# Nanobody variants against an Aneurinibacillus universal stress protein

Target, a universal stress protein from Aneurinibacillus: MYHHILLAYDGSEHAKRAAEKAAEIADQFKTAVTVVTAYPKSPSHILGAKPITEEEMEAYWEEKATEIADLFLNHGVSFSKVVRAEDPKSLILDTAEELDVDLIILGSRGLSNYARLMLGGVSQAITQHAECDVLVVK

Starting nanobody, numbered sequentially along the chain: QVQLQESGGGLVEAGGSLRLSCLGSGLSFNKGSSGWFRQAPGKEREFVASISAGGDTTNYADSVKGRFTISRDNAKNTVYLQMSSLKPEDTAVYYCAGLGSSYNIVWGQGTQVTVSS

Here is the predicted structure of the unmutated complex.
């Protein structure tokens, strides 16, 4: 069975559905969960025209982490987090290798403003290059 | 030294009521979700109820909806489970759960609830 799940999370609706699936699987198999979020190295206009400070970016992620934590609590599942200003494909693949992850779960599309990325392209790249099982949640 | 301590369990007749309490130490219930789980003999621990950090969202297992109510008193840092219309099937050890600062779940030691027919 699975021993370590990596959930790629950016707060989008697809990522929220991916988080629900990860919680269900982790609950059933009693697996470890690491939640990975990549955001831009140069924070810019995430919410409108003004720049986002590093503190504002951290606050945004803490809010998103709170909603994941509530979902996982309802399933009795603890998780670790990795949040970095990095390319999402590299962060996901490197973390999965480093932690010996055996399942990657991610949404088919991503969020628009924070950690903005093309999860459509990311999900394709992860399914092509990951050395473990990948679950893309629509 | 984060600790959750349950109280209020005991023996009650079917149809009766109990109120469980969970006192948090080193963990603030208004900073993260908390809830109740239960484990009957020979079964896996199952979700019963949860309350959000803000207190505005509650969730219940289908088996307890309409009979159990979760609430919280922030001044006492205590989460409650009001149980009504108890059935023998509700017999279990009840565990309080709360979120720690590292998104780990902190569990209490459990309190026995026994519902006799």
């Amino acid at each position: 069975m699975y021993h370590h799940i990596l959930l790629a999370y950016d707060g989008s609706e697809h990522a929220k559905r991916a988080a629900e699936k990860a919680a269900e699987i982790a609950d059933q198999f009693k697996t470890a969960v690491t939640v990975v979020t990549a955001y831009p190295k140069s924070p810019s206009h995430i919410l409108g025209a003004k720049p986002i400070t590093e503190e504002e970016m951290e606050a945004y992620w803490e809010e998103k982490a709170t909603e994941i934590a509530d979902l996982f609590l309802n399933h009795g599942v603890s998780f670790s987090k990795v949040v970095r200003a990095e390319d999402p494909k590299s962060l996901i693949l490197d973390t999965a290798e480093e932690l010996d992850v055996d399942l990657i779960i991610l949404g088919s599309r991503g969020l628009s403003n924070y950690a903005r990325l093309m999860l459509g392209g990311v999900s394709q790249a992860i399914t092509q290059h990951a050395e473990c099982d990948v679950l893309v949640v629509k | 030294q984060v600790q959750l301590q349950e109280s209020g369990g005991g023996l009650v007749e079917a149809g009766g009521s109990l109120r469980l309490s969970c006192l948090g130490s080193g963990l603030s219930f208004n900073k993260g979700s908390s809830g109740w789980f239960r484990q009957a003999p020979g079964k896996e621990r199952e979700f019963v109820a949860s309350i959000s950090a803000g207190g505005d969202t509650t969730n219940y297992a289908d088996s307890v909806k309409g009979r159990f109510t979760i609430s919280r008193d922030n001044a006492k840092n205590t989460v409650y489970l009001q149980m009504s219309s108890l059935k023998p099937e509700d017999t279990a050890v009840y565990y309080c759960a709360g979120l720690g600062s590292s998104y780990n779940i902190v569990w209490g030691q459990g309190t026995q609830v026994t519902v006799s027919s």

All structures and outcomes were predicted by computer, and none was confirmed by experiment.

## 1. Ser50Asp + Asn59Phe

In the starting design, the first incumbent, CDR2 residue Ser50 hydrogen-bonded to target Asn74, which nearby Asn59 only grazed. The variant scored far below the incumbent and had no reliable binding geometry. Aspartate may have been repelled by target Asp70, or phenylalanine may have crowded the site.

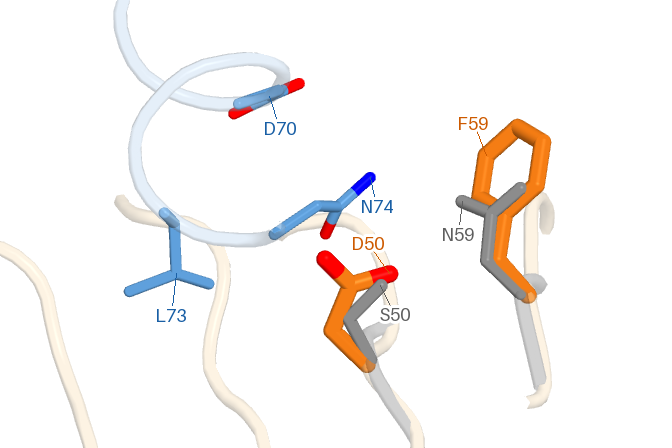
Ser50Asp + Asn59Phe overlaid on the incumbent's pose near target Asp70, Leu73 and Asn74, with old side chains gray, new ones orange and target residues blue. Here and below, any dashes link polar atoms that lie close in one sampled model; the discussion ignores those that don't recur across predictions.

## 2. Gly35Thr + Tyr103Arg

Gly35 of CDR1 lay at the edge of target Leu73, while Tyr103 of CDR3 rested against target Ala69, Phe79 and Lys81. Predicted binding was much weaker, and the variant could not be placed with confidence. Arginine plausibly made a poor substitute for an aromatic ring, bringing positive charge toward target Lys81, although the threonine could also have contributed.

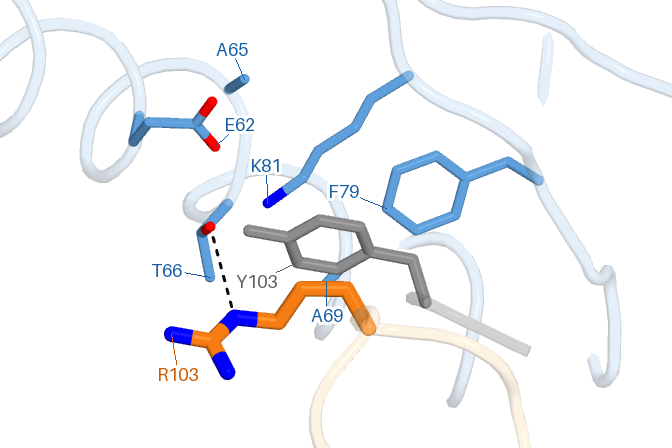
Tyr103Arg with target Ala69, Phe79 and Lys81.

## 3. Ser50Phe + Leu99Ala + Tyr103Trp + Ile105Thr

Besides Ser50 and Tyr103, this variant altered two aliphatic CDR3 residues. Leu99 covered target Ala69 and Leu73, and Ile105 lay against target Leu73, Gly76 and Val77, with a backbone hydrogen bond to target Ser78. The combination fell far below the incumbent, leaving its orientation uncertain. Alanine and threonine probably offered too little hydrophobic surface around target Leu73, but their effects could not be separated from those of the new rings.

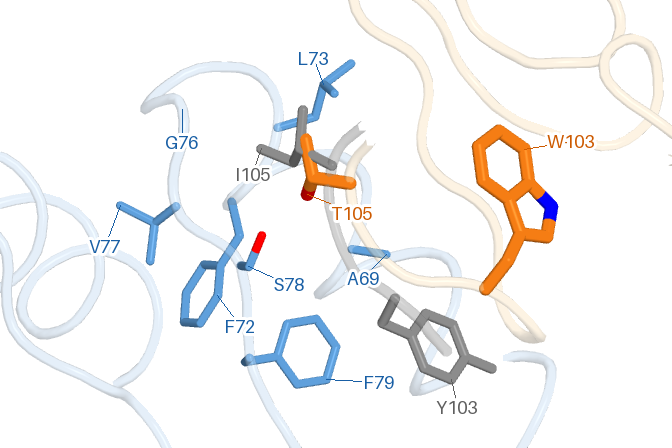
Ile105Thr and Tyr103Trp overlaid on the incumbent's pose beside target Leu73, Val77 and Phe79.

## 4. Ser33Asn + Ser50His + Tyr103Trp + Asn104Val

Ser33 of CDR1 and Ser50 hydrogen-bonded to target Asp70 and Asn74, respectively. Tyr103 leaned on target Ala69, Phe79 and Lys81, and Asn104 brushed target Ser78. This variant was expected to be a much weaker binder, and no dependable complex emerged. Enlarging both serines and the aromatic residue may have prevented a close approach to the target helix.

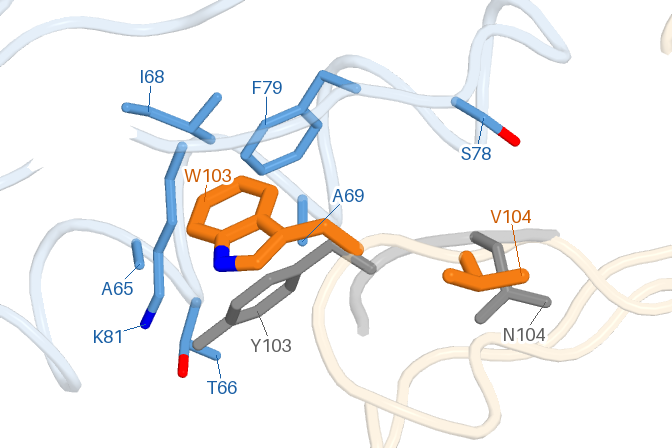
Tyr103Trp and Asn104Val overlaid on the incumbent's pose near target Ala69, Ser78, Phe79 and Lys81.

## 5. Ser50His + Asn59Ser

Both replacements lay in CDR2, opposite target Asn74, which Ser50 hydrogen-bonded and Asn59 lightly contacted. The pair scored below the incumbent. His50 pressed against target Asp70 and Asn74 without the serine's hydrogen bond, while Ser59 remained peripheral. This suggested that added bulk did not compensate for a well-placed hydroxyl.

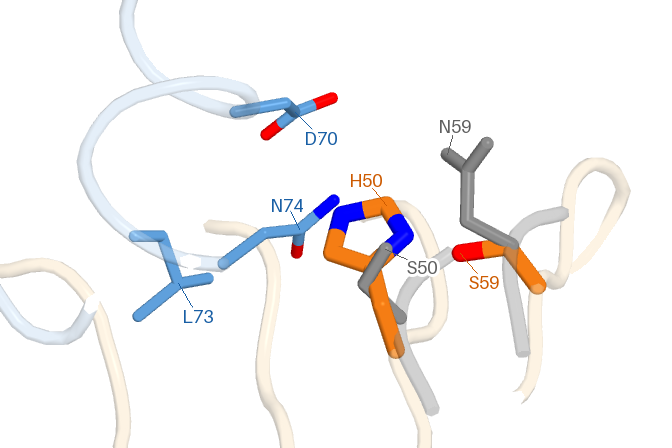
Ser50His + Asn59Ser with target Asp70, Leu73 and Asn74.

## 6. Gly35Tyr + Gly98Arg

Gly35 had only marginal contact with target Leu73, and Gly98 of CDR3 had no persistent target partner. Replacing them put the variant far below the incumbent, with no trustworthy placement. Lost contacts could hardly explain this. The glycines may instead have left room for the target helix or allowed the binder's loops to adopt their shape.

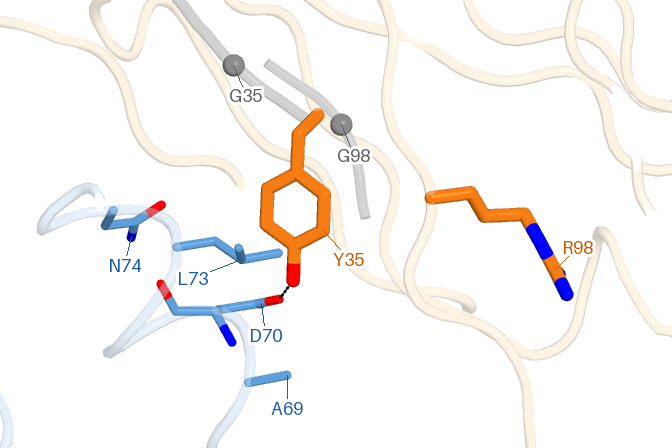
Gly35Tyr + Gly98Arg near target Ala69, Asp70, Leu73 and Asn74.

## 7. Ser34Val + Gly98Ile + Ser102Ile + Ile105Tyr

Ser34 of CDR1 skimmed target Leu73, Ser102 of CDR3 skimmed target Phe79, and Gly98 made no lasting contact. Ile105 fitted against target Leu73, Gly76 and Val77. The variant was expected to bind far more weakly, and its position was unresolved. All the new side chains were larger, so crowding was a plausible cause, perhaps where tyrosine met the loop following the target helix.

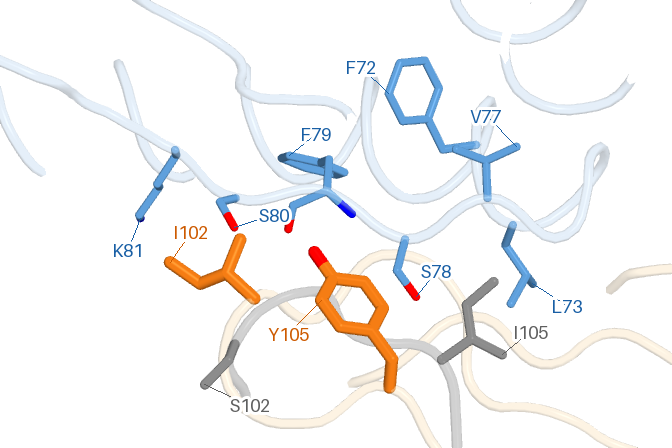
Ile105Tyr and Ser102Ile overlaid on the incumbent's pose near target Leu73, Val77, Ser78 and Phe79.

## 8. Ser50Gly + Asn59Arg + Leu99Arg + Ile105Val

Ser50 and Asn59 faced target Asn74, while Leu99 and Ile105 shared the nonpolar surface around target Leu73. The result was far below the incumbent, and the model did not settle on a credible arrangement. Arg99 would have put a charge against a hydrophobic patch and Gly50 lacked the hydrogen-bonding hydroxyl, so the conservative Ile105Val could not be judged separately.

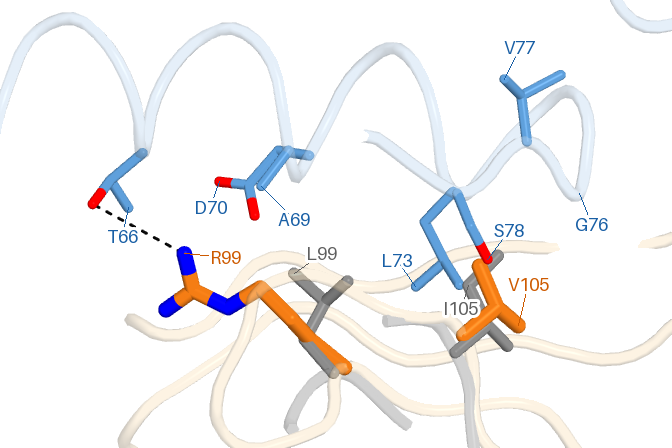
Ile105Val and Leu99Arg with target Ala69, Leu73, Gly76 and Val77.

## 9. Ser50Tyr + Ser52Ala

Ser50 supplied the hydrogen bond to target Asn74, and its CDR2 neighbor Ser52 made slight contact with target Asp70. A much weaker binder was predicted, without a well-defined complex. Tyrosine retained a hydroxyl but probably held it too far out to take over the serine's role. Alanine also removed a polar group near the target aspartate.

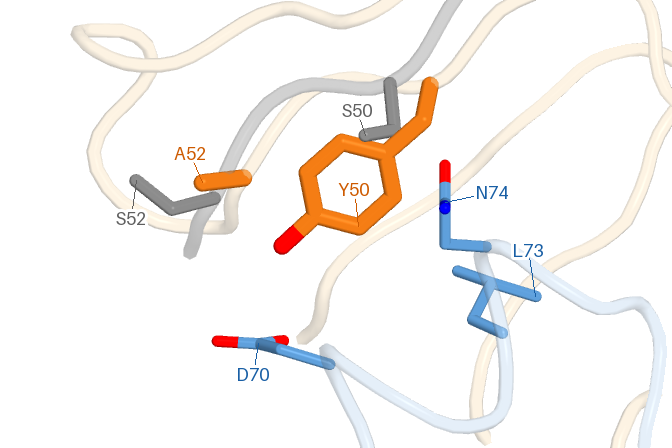
Ser50Tyr + Ser52Ala beside target Asp70, Leu73 and Asn74.

## 10. Leu99Gly + Tyr103Val

Leu99 and Tyr103 both lay against target Ala69, with the leucine extending to target Leu73 and the tyrosine to target Phe79 and Lys81. The variant scored far below the incumbent, and its docking was unreliable. Shortening both side chains likely stripped away much of the nonpolar surface that CDR3 presented.

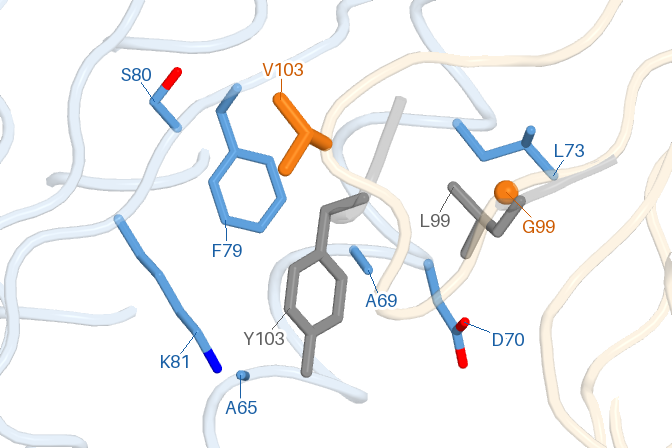
Leu99Gly + Tyr103Val overlaid on the incumbent's pose near target Ala69, Leu73, Phe79 and Lys81.

## 11. Gly32Tyr + Ser33Ala + Leu99Ile + Asn104Arg

In CDR1, Gly32 had no consistent partner and Ser33 hydrogen-bonded to target Asp70. In CDR3, Leu99 covered target Ala69 and Leu73, and Asn104 grazed target Ser78. This variant scored above the incumbent and replaced it, carrying all four replacements forward.

Tyr32 now rested on target Thr66, and Arg104 on target Ser78. Ala33 lay against target Asp70 and hydrogen-bonded to it through the backbone, so a hydroxyl was not required there. Ile99 preserved the leucine's contacts. The gain may have come from extending the interface while keeping its hydrophobic center, but no single replacement could be credited.

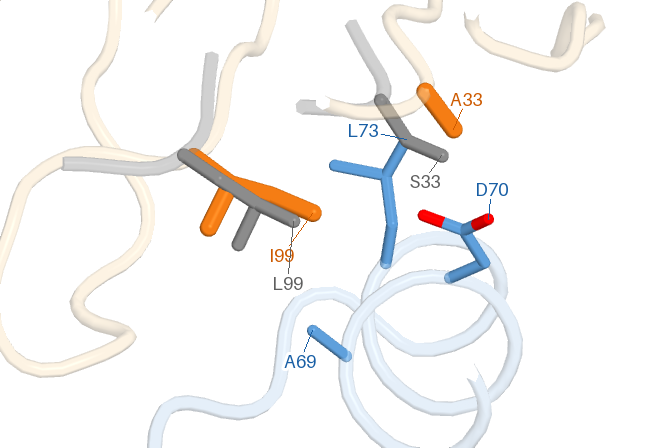
Leu99Ile and Ser33Ala with target Ala69, Asp70 and Leu73.

## 12. Ser28Thr + Ser34Thr

Of these CDR1 serines, Ser28 made no regular target contact and Ser34 only brushed target Leu73. The variant scored about level with the incumbent and was not retained.

Each threonine behaved like the serine before it. Elsewhere, Ile105 gained packing against target Ser78, but Tyr32 lost target Thr66, Ala33 lost target Asp70, and framework Arg45 approached the like-charged target Lys30. These shifts apparently had little net effect.

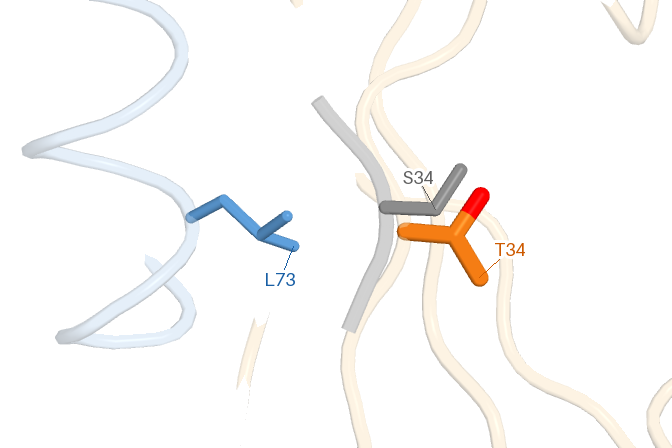
Ser34Thr beside target Leu73.

## 13. Ser34Thr + Gly100Asp

Ser34 again lay at the margin of target Leu73, and Gly100 of CDR3 had no stable contact with the target. The variant was expected to be a stronger binder and became the incumbent, with both replacements retained.

Neither new residue added a direct contact. However, binder Lys31 formed a salt bridge with target Glu62. Tyr103 gave up a hydrogen bond to target Glu62 and its packing on target Ala69, and instead both hydrogen-bonded to and lay against target Trp61. Since Ser34Thr had brought no gain in variant 12, Asp100 may have helped by reshaping CDR3, though it was never tested alone.

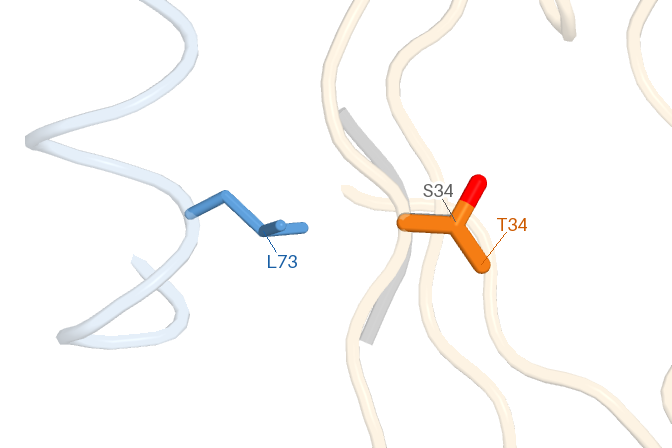
Ser34Thr, the CDR1 replacement of this pair, with target Leu73.

## 14. Ser102Gly + Tyr103Gly

Ser102 lightly touched target Phe79. Tyr103 now spanned target Trp61, Ala65, Phe79 and Lys81, hydrogen-bonding to Trp61 and, backbone to backbone, to Phe79. The double glycine variant scored below the incumbent.

Gly103 kept only the backbone bond, and Gly102 skimmed target Phe79, Ser80 and Lys81. Binder Phe37, Ile99 and Ser101 gained contacts with target Leu73, Phe79 and Lys81, respectively, but the Lys31 salt bridge and Tyr32 packing disappeared. Backbone pairing apparently could not make up for the missing ring, and the glycines may also have loosened the loop.

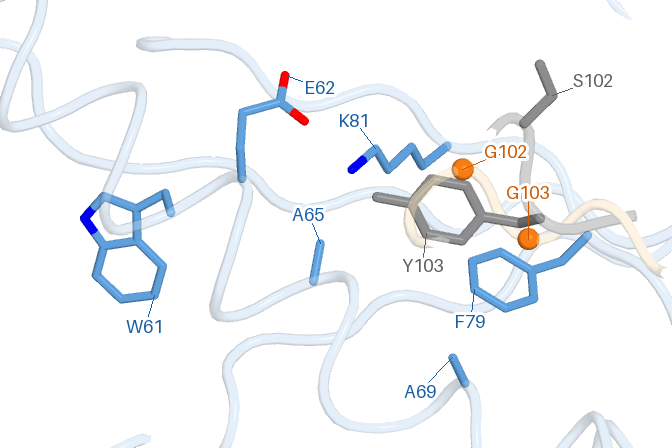
Ser102Gly + Tyr103Gly near target Trp61, Ala65, Phe79 and Lys81.

## 15. Gly35Ser + Ser50Asp + Ser52Ala + Gly98Leu

Gly35 and Gly98 both bordered target Leu73, Ser50 hydrogen-bonded to target Asn74, and Ser52 grazed target Asp70. Expected binding dropped far below that of the incumbent, and no convincing complex was obtained. As in variant 1, Asp50 may have been too near target Asp70, while side chains at the glycine positions may have caused crowding.

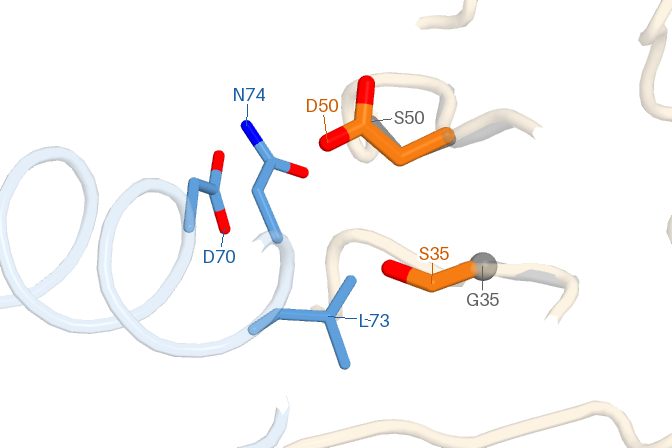
Ser50Asp and Gly35Ser overlaid on the incumbent's pose near target Asp70, Leu73 and Asn74.

## 16. Ser50Glu + Ser52Asp + Ala97Gly + Ile105Gln

Ser50 and Ser52 faced target Asn74 and Asp70. In CDR3, Ala97 just reached target Leu73, and Ile105 covered target Leu73, Gly76 and Val77. The variant scored far below the incumbent, with an indeterminate binding mode. Likely causes included the acidic side chains near target Asp70 and a polar glutamine on a nonpolar surface.

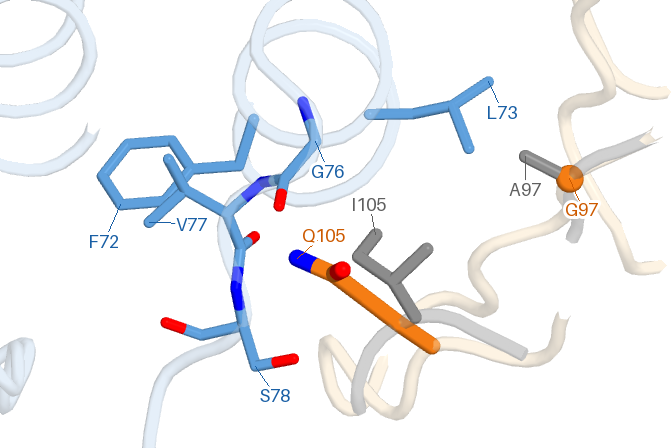
Ile105Gln and Ala97Gly overlaid on the incumbent's pose beside target Leu73, Gly76 and Val77.

## Final design and target preferences

Variant 13 was the best overall, scoring far above the starting design with a confidently predicted interface. It carried Gly32Tyr + Ser33Ala + Ser34Thr + Leu99Ile + Gly100Asp + Asn104Arg.

Final sequence: QVQLQESGGGLVEAGGSLRLSCLGSGLSFNKYATGWFRQAPGKEREFVASISAGGDTTNYADSVKGRFTISRDNAKNTVYLQMSSLKPEDTAVYYCAGIDSSYRIVWGQGTQVTVSS

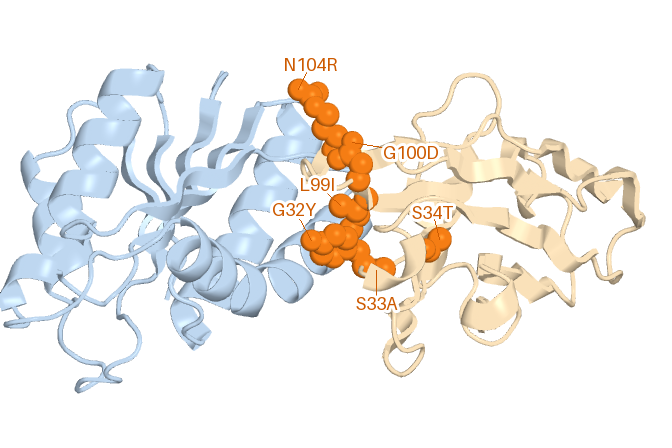
The final complex, with the target pale blue, the binder pale orange and side chains that differed from the start shown as orange spheres.

The predictions favored a binder covering the target helix from Trp61 to His75 and the segment that followed. At the center, branched hydrophobic residues suited binder positions 99 (leucine or isoleucine) and 105 (isoleucine), both against target Leu73. Tyrosine was preferred at 103, where it reached target Trp61, Ala65, Phe79 and Lys81. Backbone hydrogen bonds joined binder positions 103 and 105 to target Phe79 and Ser78, and the unaltered framework residues Phe37, Phe47 and Trp107 covered target Asn74 to Gly76.

Along the helix, the favored arrangement paired binder Lys31 with target Glu62, Tyr32 with target Thr66 and Ala69, a small residue at 33 with target Asp70, and Ser50 with target Asn74. Binder Arg104 added packing on target Ser78.

Every variant that replaced binder Ser50, Gly35, Gly98, Tyr103 or Ile105 scored lower, although always alongside other replacements. With that caveat, the predictions favored avoiding bulk at binder positions 35, 50 and 98, acidic side chains facing target Asp70, loss of the tyrosine at 103, and very small or polar residues at 99 and 105.